# Side-chain replacements in a minibinder against ribosomal protein bS6

A binder that lies across an exposed β-sheet faces a chemical compromise: it must cover nonpolar side chains without depriving nearby charged and polar groups of the partners that water provides. This problem was examined with a 73-residue minibinder directed at the small ribosomal subunit protein bS6 from Alphaproteobacteria.

Target sequence: MPLYEHVLIARQDLSNAQAESLVEHFGTVLSDNGGTLVDSEYWGVKTMAYKIKKNRKGHYAMMRTDAPAPAVQEMERLMRLHDDVMRVMTIKVDAHEDGPSVQMQKRDERRERR

Starting binder sequence: SEDEEELTPDAREVYRFPLEDGLRAARGLPEDKRRRFKREMKRKFREILLRPDGSLADLVQASEEFAEIIKSQ

Predicted complex (target, then binder):
Amino acid sequence: MPLYEHVLIARQDLSNAQAESLVEHFGTVLSDNGGTLVDSEYWGVKTMAYKIKKNRKGHYAMMRTDAPAPAVQEMERLMRLHDDVMRVMTIKVDAHEDGPSVQMQKRDERRERR
Amino acid sequence: SEDEEELTPDAREVYRFPLEDGLRAARGLPEDKRRRFKREMKRKFREILLRPDGSLADLVQASEEFAEIIKSQ
């Protein structure tokens, strides 16, 4: 089956637990439609690149999936309708990496480098 | 060339999204700089999306780097 990565950006006003629950919820939607949530990462609250006047931040989370395209389309459709989801990004990939992404590796390897 | 293989339904939006965000952040810059940023962002985001080992983590990293550059203008 095709492999995808997704990044979900949720409203800042959510708690960390609420943001993580969104990922679990959409993983269930994917499973109900014949896909599999292979792995996920929570990247924390990040400032979006384009909102400077308003402190526009969001909860960023990543999902690695193995699913037919219709399952992904349905999950994305529901994400766009969800009041707490601001943005969804999806790409098709050839393989999933086993382990933390660069976003998690940078968090874990924080060094005072300036 | 422009053979972006059949992307998922939202793959094209992924590409547009960081591009639109960057262009909005660059709104206060002269037109020449905005056009240059647009070209550079498009090239970088395409490279990431077309690489076999590229990931959305790399895309978010690149978007953050452009935001830093734009902020410094």
């Amino acid at each position: 089956m095709p492999l995808y990565e997704h990044v979900l950006i949720a409203r800042q006003d959510l708690s960390n637990a609420q943001a993580e629950s969104l990922v679990e919820h959409f993983g269930t939607v994917l499973s109900d439609n014949g896909g599999t949530l292979v792995d996920s990462e929570y990247w924390g609250v990040k400032t979006m690149a384009y909102k400077i006047k308003k402190n526009r931040k969001g909860h960023y989370a990543m999902m690695r999936t193995d699913a037919p395209a219709p399952a992904v389309q349905e999950m994305e459709r529901l994400m766009r309708l969800h009041d707490d989801v601001m943005r969804v990004m999806t790409i098709k990939v050839d393989a999933h990496e086993d382990g933390p992404s660069v976003q998690m590796q940078k968090r874990d390897e924080r060094r005072e480098r300036r | 060339s422009e053979d972006e293989e059949e992307l998922t339904p939202d793959a094209r939006e992924v590409y547009r999204f960081p591009l639109e965000d960057g262009l909005r952040a660059a709104r206060g810059l002269p037109e020449d700089k905005r056009r240059r940023f647009k070209r550079e962002m498009k090239r970088k985001f395409r490279e990431i999306l077309l690489r076999p080992d590229g990931s959305l983590a790399d895309l978010v990293q690149a978007s953050e780097e452009f935001a830093e550059i734009i902020k410094s203008q």

All structures and effects on binding described here were a prediction model's estimates, presumably reasonable but never measured. Each design was made from, and compared with, the parent sequence, meaning the best binder up to that point. Replaced residues always belong to the binder, and their contact partners to the target.

## 1. Asp10→Tyr, Phe17→Glu and Gly54→Glu

In the binder's first helix, Asp10 grazed target Thr90 and Phe17 rested against Arg87, while the loop residue Gly54 lay at the edge of target Ile91 and Val93. Replacing all three was predicted to leave the stability of the complex about unchanged, and the parent sequence was kept. The binder shifted, with Tyr10 touching Thr90 and Ile91 and hydrogen-bonding to the Thr90 backbone, and Glu17 meeting Ala49 and Tyr50. Binder Asp21 and Arg24 left target Tyr50, so gains and losses may have cancelled.

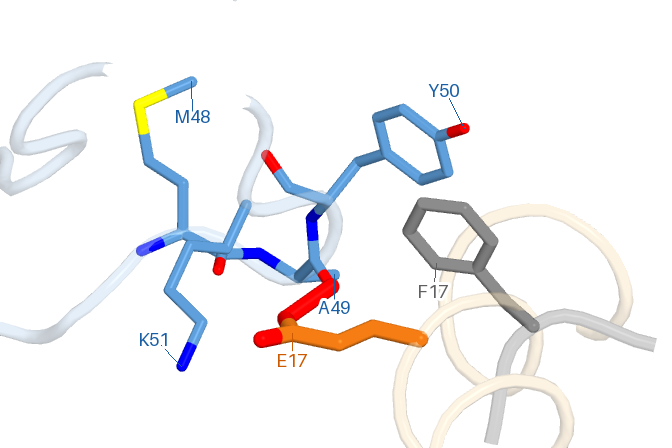
Phe17→Glu near target Ala49 and Tyr50, with the old binder laid onto the new pose, the old side chain gray, the new one orange and target residues blue. Here and below, any dashes link polar atoms that lie close in one sampled model; some don't hold up in repeat predictions, and the text doesn't count them.

## 2. Ala25→Glu and Leu49→Tyr

Ala25 lightly touched target Ala49 and Tyr50, and Leu49, in the second helix, packed against Ile91. The pair of replacements was predicted to destabilize the complex. No reliable binding arrangement emerged, although larger, more polar groups might have fitted these nonpolar contacts poorly.

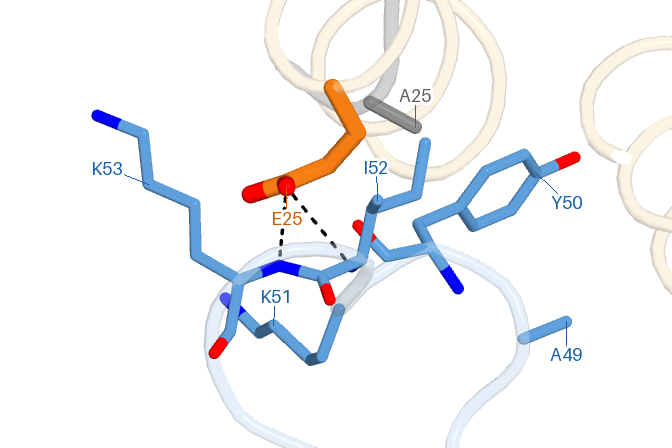
Ala25→Glu beside target Ala49, Tyr50 and Lys51.

## 3. Asp10→Asn, Leu49→Phe and Val60→Glu

Asp10 skimmed target Thr90, Leu49 met Ile91, and Val60, in the third helix, sat against Trp43 and Tyr60. Destabilization was predicted, and the binder could not be placed with confidence. Burying a carboxylate against aromatic rings was a plausible cost, but the effect of Glu60 was not isolated.

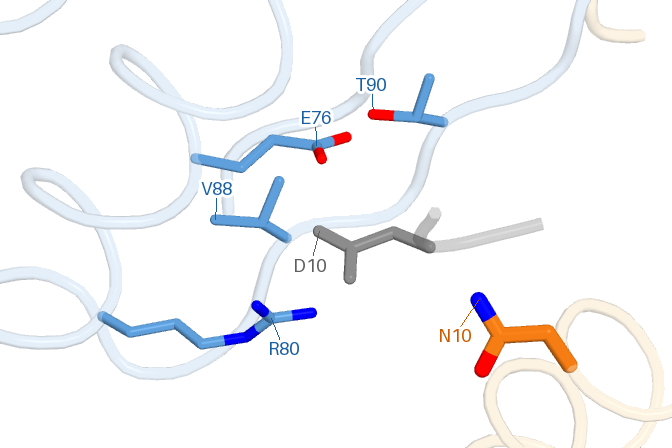
Asp10→Asn near target Arg80 and Thr90, with the variant laid onto the earlier design's pose.

## 4. Asp10→Val, Leu56→Ala and Ala57→Ser

Asp10 made only marginal contact with target Thr90. In the third helix, Leu56 lay across target Glu5, His6, Val7, Met89 and Ile91, and Ala57 touched Trp43. The design was predicted neither to stabilize nor to destabilize the complex appreciably, and it was not carried forward. Val10 had no steady partner, and Ala56 kept only Ile91 and a backbone hydrogen bond to Glu5. New hydrogen bonds from Ser57 to the backbone of target Val102 and Gln103 may have offset the lost packing.

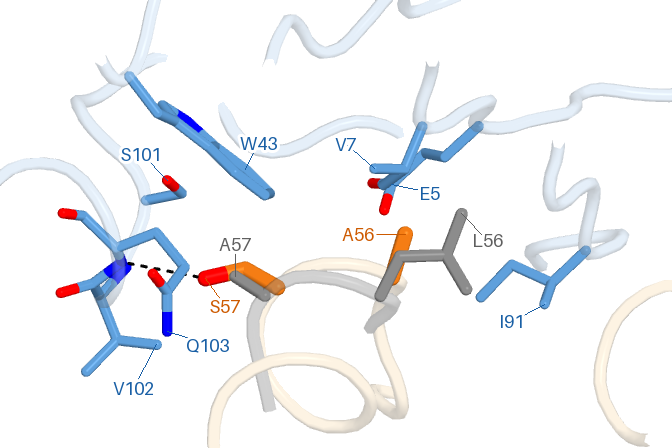
Leu56→Ala and Ala57→Ser among target Glu5, Trp43, Ile91, Val102 and Gln103.

## 5. Ser55→Tyr and Gln61→Leu

The loop residue Ser55 brushed target Glu5 and Ile91, while Gln61, in the third helix, hydrogen-bonded to Gln103 and touched Lys106. Together the replacements were predicted to destabilize the complex. Leucine cannot form that side-chain hydrogen bond, but without a dependable pose this explanation remained tentative.

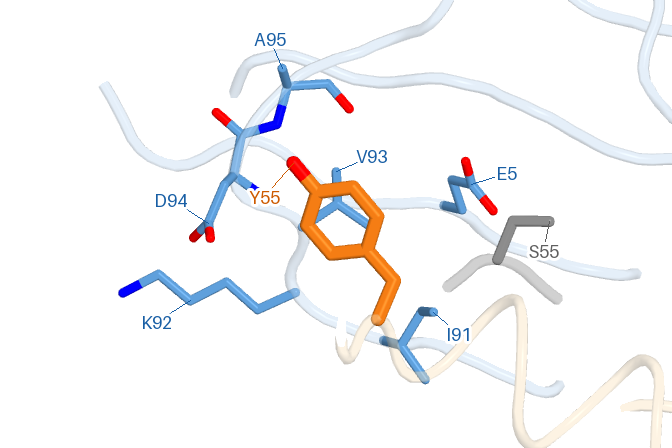
Ser55→Tyr near target Glu5 and Ile91, with the variant superimposed on the earlier design's pose.

## 6. Ser55→Asp and Glu64→Arg

Ser55 lay near target Glu5, and Glu64, in the third helix, formed a salt bridge with Lys46. The prediction was a less stable complex, with no well-defined pose. Judging from the parent sequence, either replacement could have brought like charges together, Asp55 with Glu5 or Arg64 with Lys46.

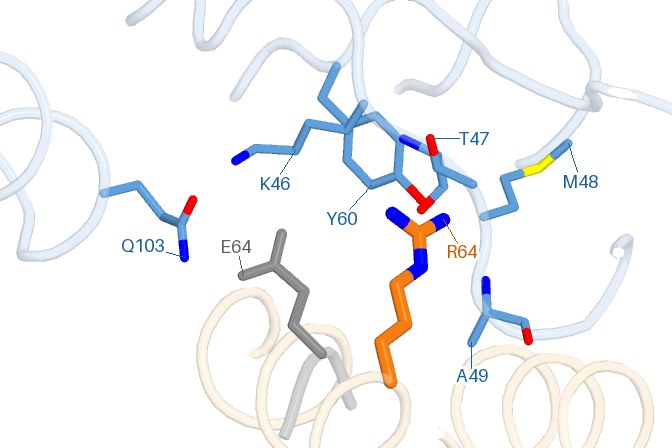
Glu64→Arg near target Lys46 and Gln103, with the variant laid onto the earlier design's pose.

## 7. Glu13→Trp, Val60→Leu and Ser63→Trp

Glu13, in the first helix, just reached target Arg80; Val60 contacted Trp43 and Tyr60; and Ser63 had no consistent partner. Enlarging all three was predicted to destabilize the complex. The binder's placement became uncertain, perhaps because the added bulk kept its helices from settling against the target.

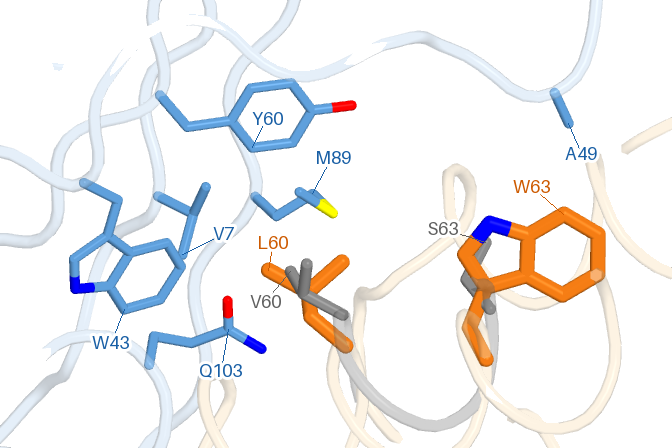
Val60→Leu and Ser63→Trp with target Trp43, Tyr60 and Met89.

## 8. Glu6→Gly and Gly54→Lys

Glu6, in the binder's N-terminal loop, had no lasting target contact, and Gly54 only skirted Ile91 and Val93. These replacements were predicted to stabilize the complex greatly, and the design became the parent sequence. Lys54 packed against Ile91 and hydrogen-bonded to the backbone of target Lys92. Binder Asp10 gained the same partners, and Gln61 reached target Val102. Lysine probably suited this strand because its hydrocarbon stem can cover a nonpolar side chain while its amino group donates a hydrogen bond. Gly6 made no steady contact, though an indirect contribution could not be excluded.

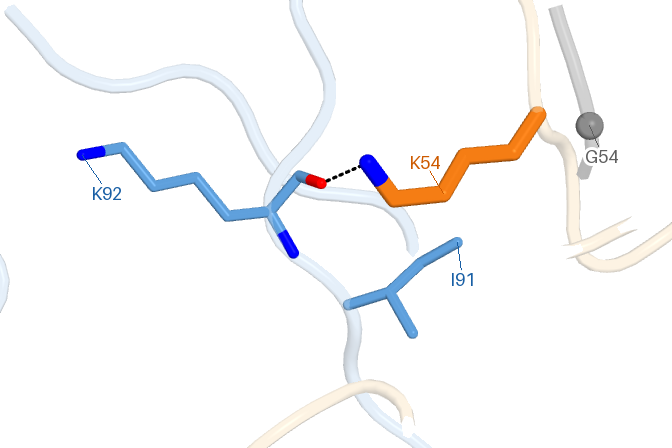
Gly54→Lys beside target Ile91 and Lys92.

## 9. Leu56→Val and Ala57→Gly

Leu56 spanned the target sheet from Glu5, His6 and Val7 to Met89 and Ile91, and Ala57 leaned on Trp43. Shortening both was predicted to destabilize the complex strongly. Val56 no longer reached Met89, Gly57 scarcely met Trp43, and binder Asp10 lost its hold on target Ile91 and Lys92. Both new residues also favor helices less than those they replaced, which may have loosened the third helix.

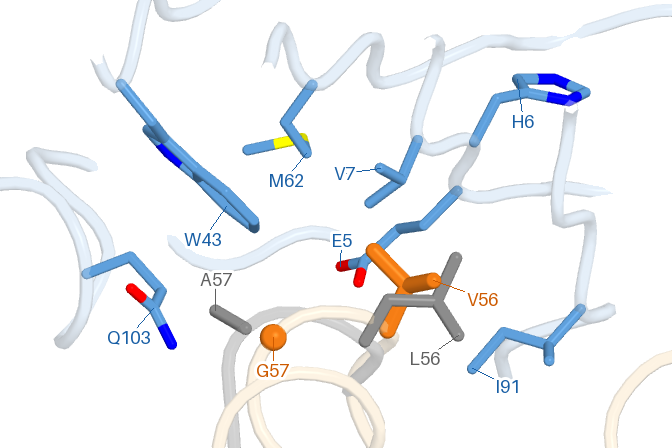
Leu56→Val and Ala57→Gly among target Glu5, Val7, Trp43 and Ile91.

## 10. Pro52→His and Lys54→Met

Within the binder loop, Pro52 grazed target Asp94, and Lys54 engaged Ile91 and the Lys92 backbone. A large destabilization was predicted, and no trustworthy pose was obtained. Methionine lacks lysine's hydrogen-bonding tip, and removing proline may also have made the loop more flexible.

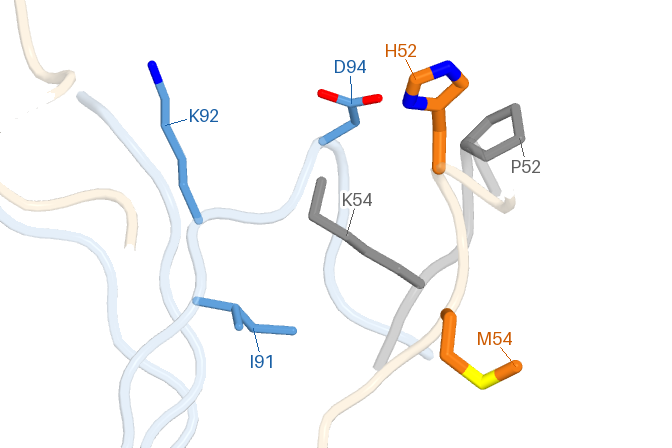
Lys54→Met and Pro52→His near target Ile91, Lys92 and Asp94.

## 11. Asp21→Tyr and Lys54→Phe

Asp21, in the first helix, touched target Tyr50 and formed a salt bridge with Arg87, while Lys54 bonded to the Lys92 backbone. Aromatic residues at both positions were predicted to destabilize the complex severely. The binding geometry was unresolved, but neither new side chain could have reproduced the salt bridge or the backbone bond.

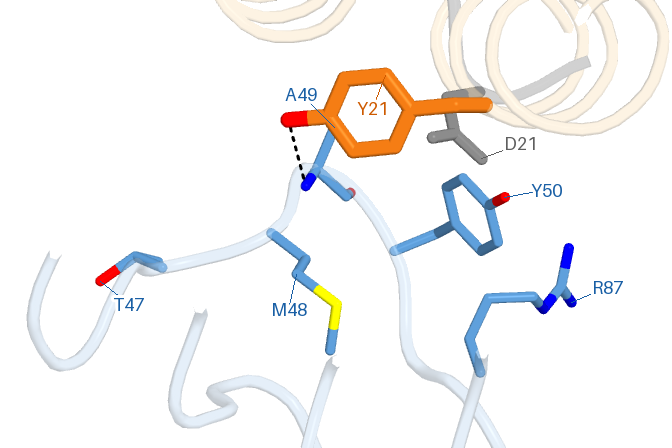
Asp21→Tyr near target Tyr50 and Arg87.

## 12. Arg24→Phe and Gln61→Arg

Arg24 packed against target Tyr50 and hydrogen-bonded to it, while Gln61 touched Val102 and bonded to Gln103. Predicted stability was essentially unaffected, so the parent sequence stood. Phe24 still covered Tyr50, suggesting that packing might suffice there. Arg61 met Val102 and Lys106, and any repulsion from that lysine may have been balanced by a new backbone hydrogen bond from binder Ala57 to target Gln103.

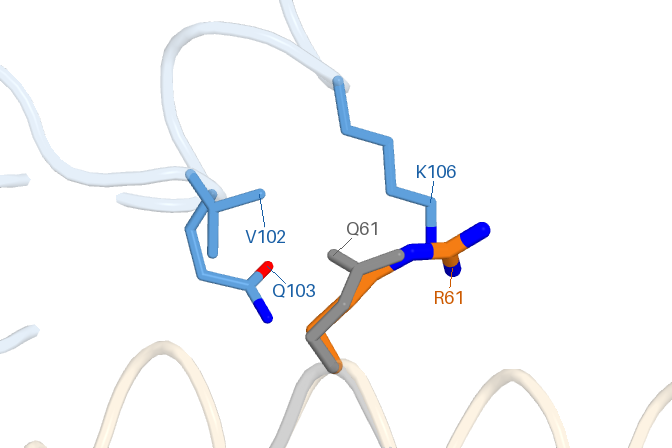
Gln61→Arg with target Val102, Gln103 and Lys106.

## 13. Arg24→Val, Lys54→Trp and Ser55→Asn

Arg24 had engaged target Tyr50, Lys54 had held Ile91 and Lys92, and Ser55 had brushed Glu5 and Ile91. The combination was predicted to destabilize the complex markedly. Val24 lost Tyr50, and Trp54 retained Ile91 without the backbone bond to Lys92. These losses apparently outweighed a new hydrogen bond from Asn55 to target Glu97.

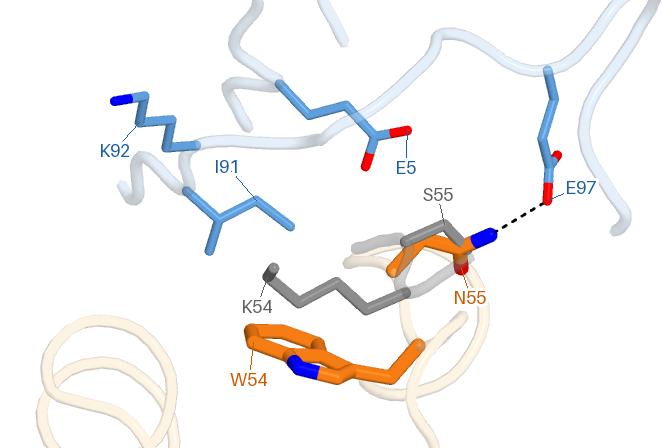
Lys54→Trp and Ser55→Asn near target Glu5, Ile91, Lys92 and Glu97.

## 14. Ser55→Tyr and Glu64→Trp

Ser55 had little contact with the target, whereas Glu64 now formed salt bridges with Lys46 and Lys106 and a hydrogen bond with Gln103. The complex was predicted to be far less stable, and the binder found no convincing position. Loss of the carboxylate's network was a likely cause, although Tyr55, also present in design 5, may have contributed.

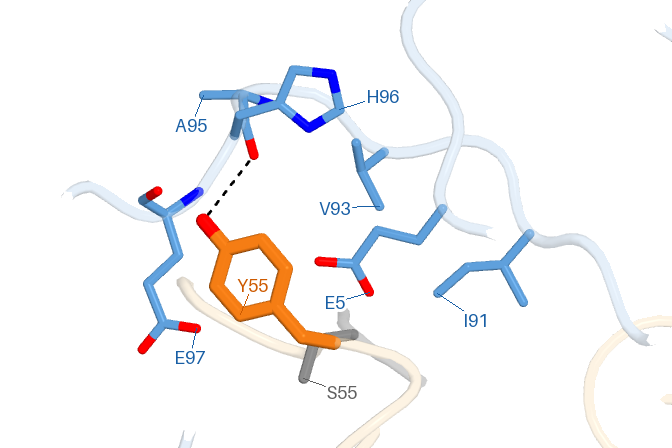
Ser55→Tyr near target Glu5, His96 and Glu97.

## 15. Asp10→Val and Leu56→Ala

In this parent sequence, Asp10 touched target Ile91 and bonded to the Lys92 backbone, while Leu56 covered the sheet around Val7 and Met89. The replacements were predicted to destabilize the complex. The binder moved, Val10 met Thr90, and Ala56 gave up His6, Val7 and Met89. Binder Lys54 exchanged its earlier contacts for a salt bridge with target Asp94. Design 4 had tolerated the same pair, possibly because it included Ser57 or because Asp10 then had less to lose.

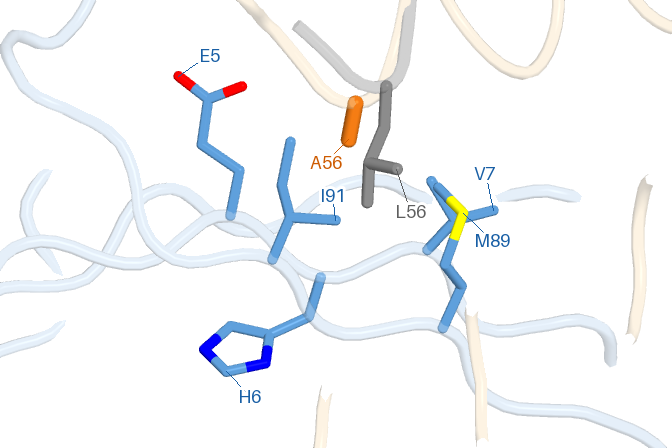
Leu56→Ala with target Glu5, His6, Val7, Met89 and Ile91.

## 16. Val14→Leu and Glu64→Thr

Val14, in the first helix, rested on target Met89 and Ile91, and Glu64 linked Lys46, Gln103 and Lys106. Substantial destabilization was predicted for this design. Leu14 kept the same partners, but Thr64 merely grazed Thr47, and binder Lys54 lost its bond to target Lys92. The short, neutral threonine seemed the likelier cause, though the larger leucine could also have disturbed the fit.

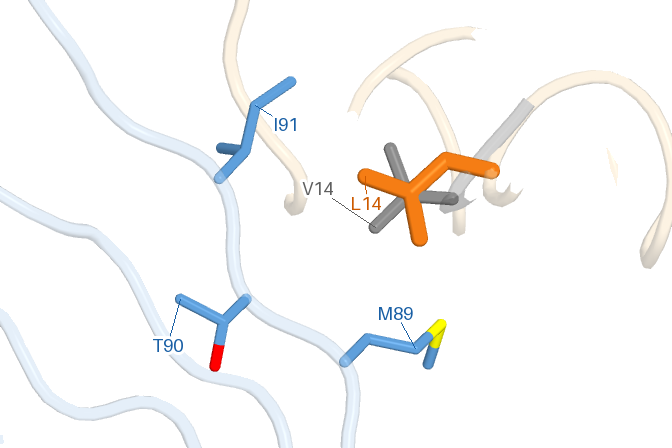
Val14→Leu beside target Met89, Thr90 and Ile91.

## 17. Phe17→Tyr, Asp21→Glu and Asp58→Phe

Phe17 lay against target Arg87 and Met89, Asp21 engaged Tyr50 and Arg87, and Asp58, in the third helix, hardly reached Val102. The three replacements were predicted to destabilize the complex greatly. In a shifted pose, Tyr17 moved to Tyr50, Glu21 had no steady partner, and Phe58 remained peripheral. The surface around target Arg87 may therefore have been sensitive even to an added hydroxyl or methylene group.

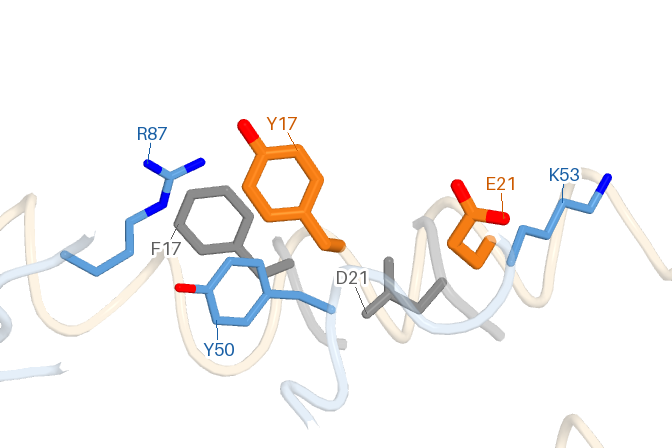
Phe17→Tyr and Asp21→Glu near target Tyr50, Lys53 and Arg87, with the old binder laid onto the new pose.

## 18. Ala11→Glu, Phe17→Ile and Ser55→Arg

Ala11, in the first helix, skimmed target Ile91; Phe17 contacted Arg87 and Met89; and Ser55 lay at the margin of Glu5 and Ile91. This design was predicted to stabilize the complex, and all three replacements entered the parent sequence. Arg55 formed a salt bridge with Glu5, hydrogen-bonded to the Ala95 backbone and lay along His96 and Glu97. Ile17 preserved the contacts of phenylalanine, Glu11 had no steady partner, and binder Asp10 lost its packing against target Ile91. A long cation reaching an acidic patch was thus the most plausible source of the gain, although it was not tested alone.

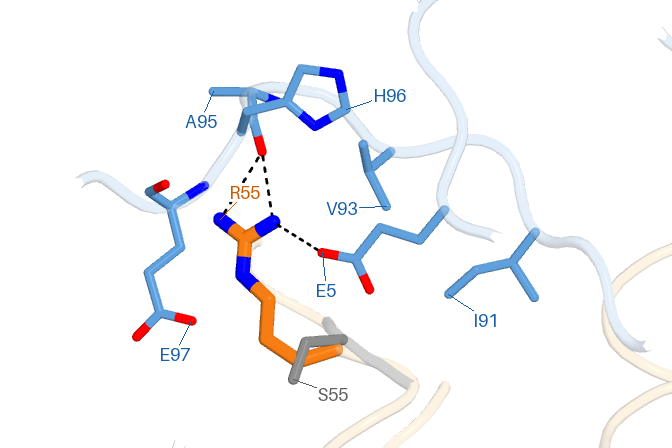
Ser55→Arg with target Glu5, Ala95, His96 and Glu97.

## 19. Asp10→His, Arg55→Phe and Gln61→Glu

Asp10 lightly touched target Thr90, Arg55 joined Glu5 to the loop from Ala95 to Glu97, and Gln61 rested on Val102. The replacements were predicted to destabilize the complex strongly and were not retained. His10 stayed marginal, and Phe55 touched Glu5 and Glu97 without the salt bridge or backbone bond. Glu61 gained a hydrogen bond to Gln103 and a salt bridge with Lys106, which apparently could not compensate for a nonpolar ring among acidic residues.

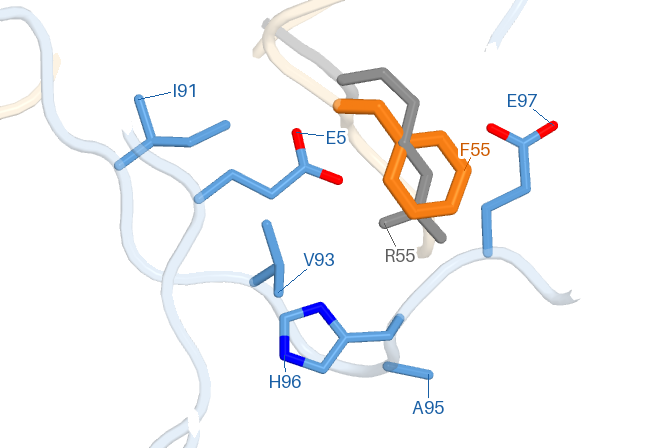
Arg55→Phe with target Glu5, Ala95, His96 and Glu97.

## The resulting binder and the preferences of the site

Design 18 was the best overall and was predicted to form a far more stable complex than the starting binder, with a confidently modelled interface. It carried Glu6→Gly, Ala11→Glu, Phe17→Ile, Gly54→Lys and Ser55→Arg.

Final binder sequence: SEDEEGLTPDEREVYRIPLEDGLRAARGLPEDKRRRFKREMKRKFREILLRPDKRLADLVQASEEFAEIIKSQ

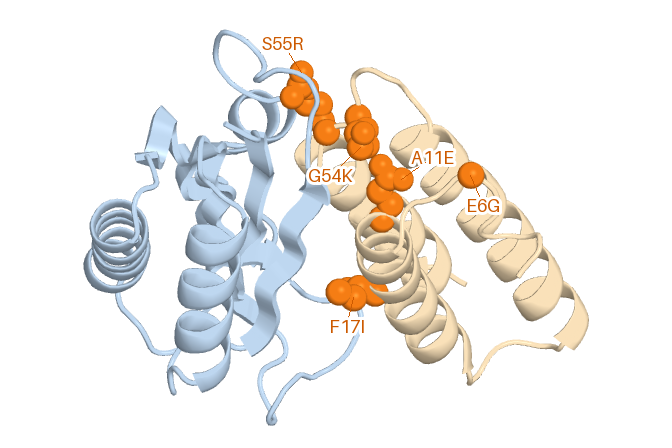
The whole final complex, with the target pale blue, the binder pale orange and side chains that differ from the start as orange spheres.

Because replacements were always made in groups, preferences at single positions remained inferences. The predictions favored a nonpolar center: binder Leu56 across target Val7, Met89 and Ile91, Val14 and Ile17 on Met89, and the compact Ala57 and Val60 against Trp43. Around it they favored charged side chains with suitable reach. These were binder Lys54 along target Ile91, Arg55 at Glu5 and the neighboring loop, Asp21 at Tyr50 and Arg87, and Glu64 at Lys46. Binder Glu13 also paired with target Arg80 in the final model, while positions 24 and 61 tolerated phenylalanine and arginine when replaced together.

The predictions disfavored designs with methionine or aromatic residues in place of Lys54, aromatic or acidic residues at binder position 55, or added charge or bulk at position 60. They also generally disfavored shortening Leu56, and every design that replaced Asp21 or Glu64 was predicted to destabilize the complex.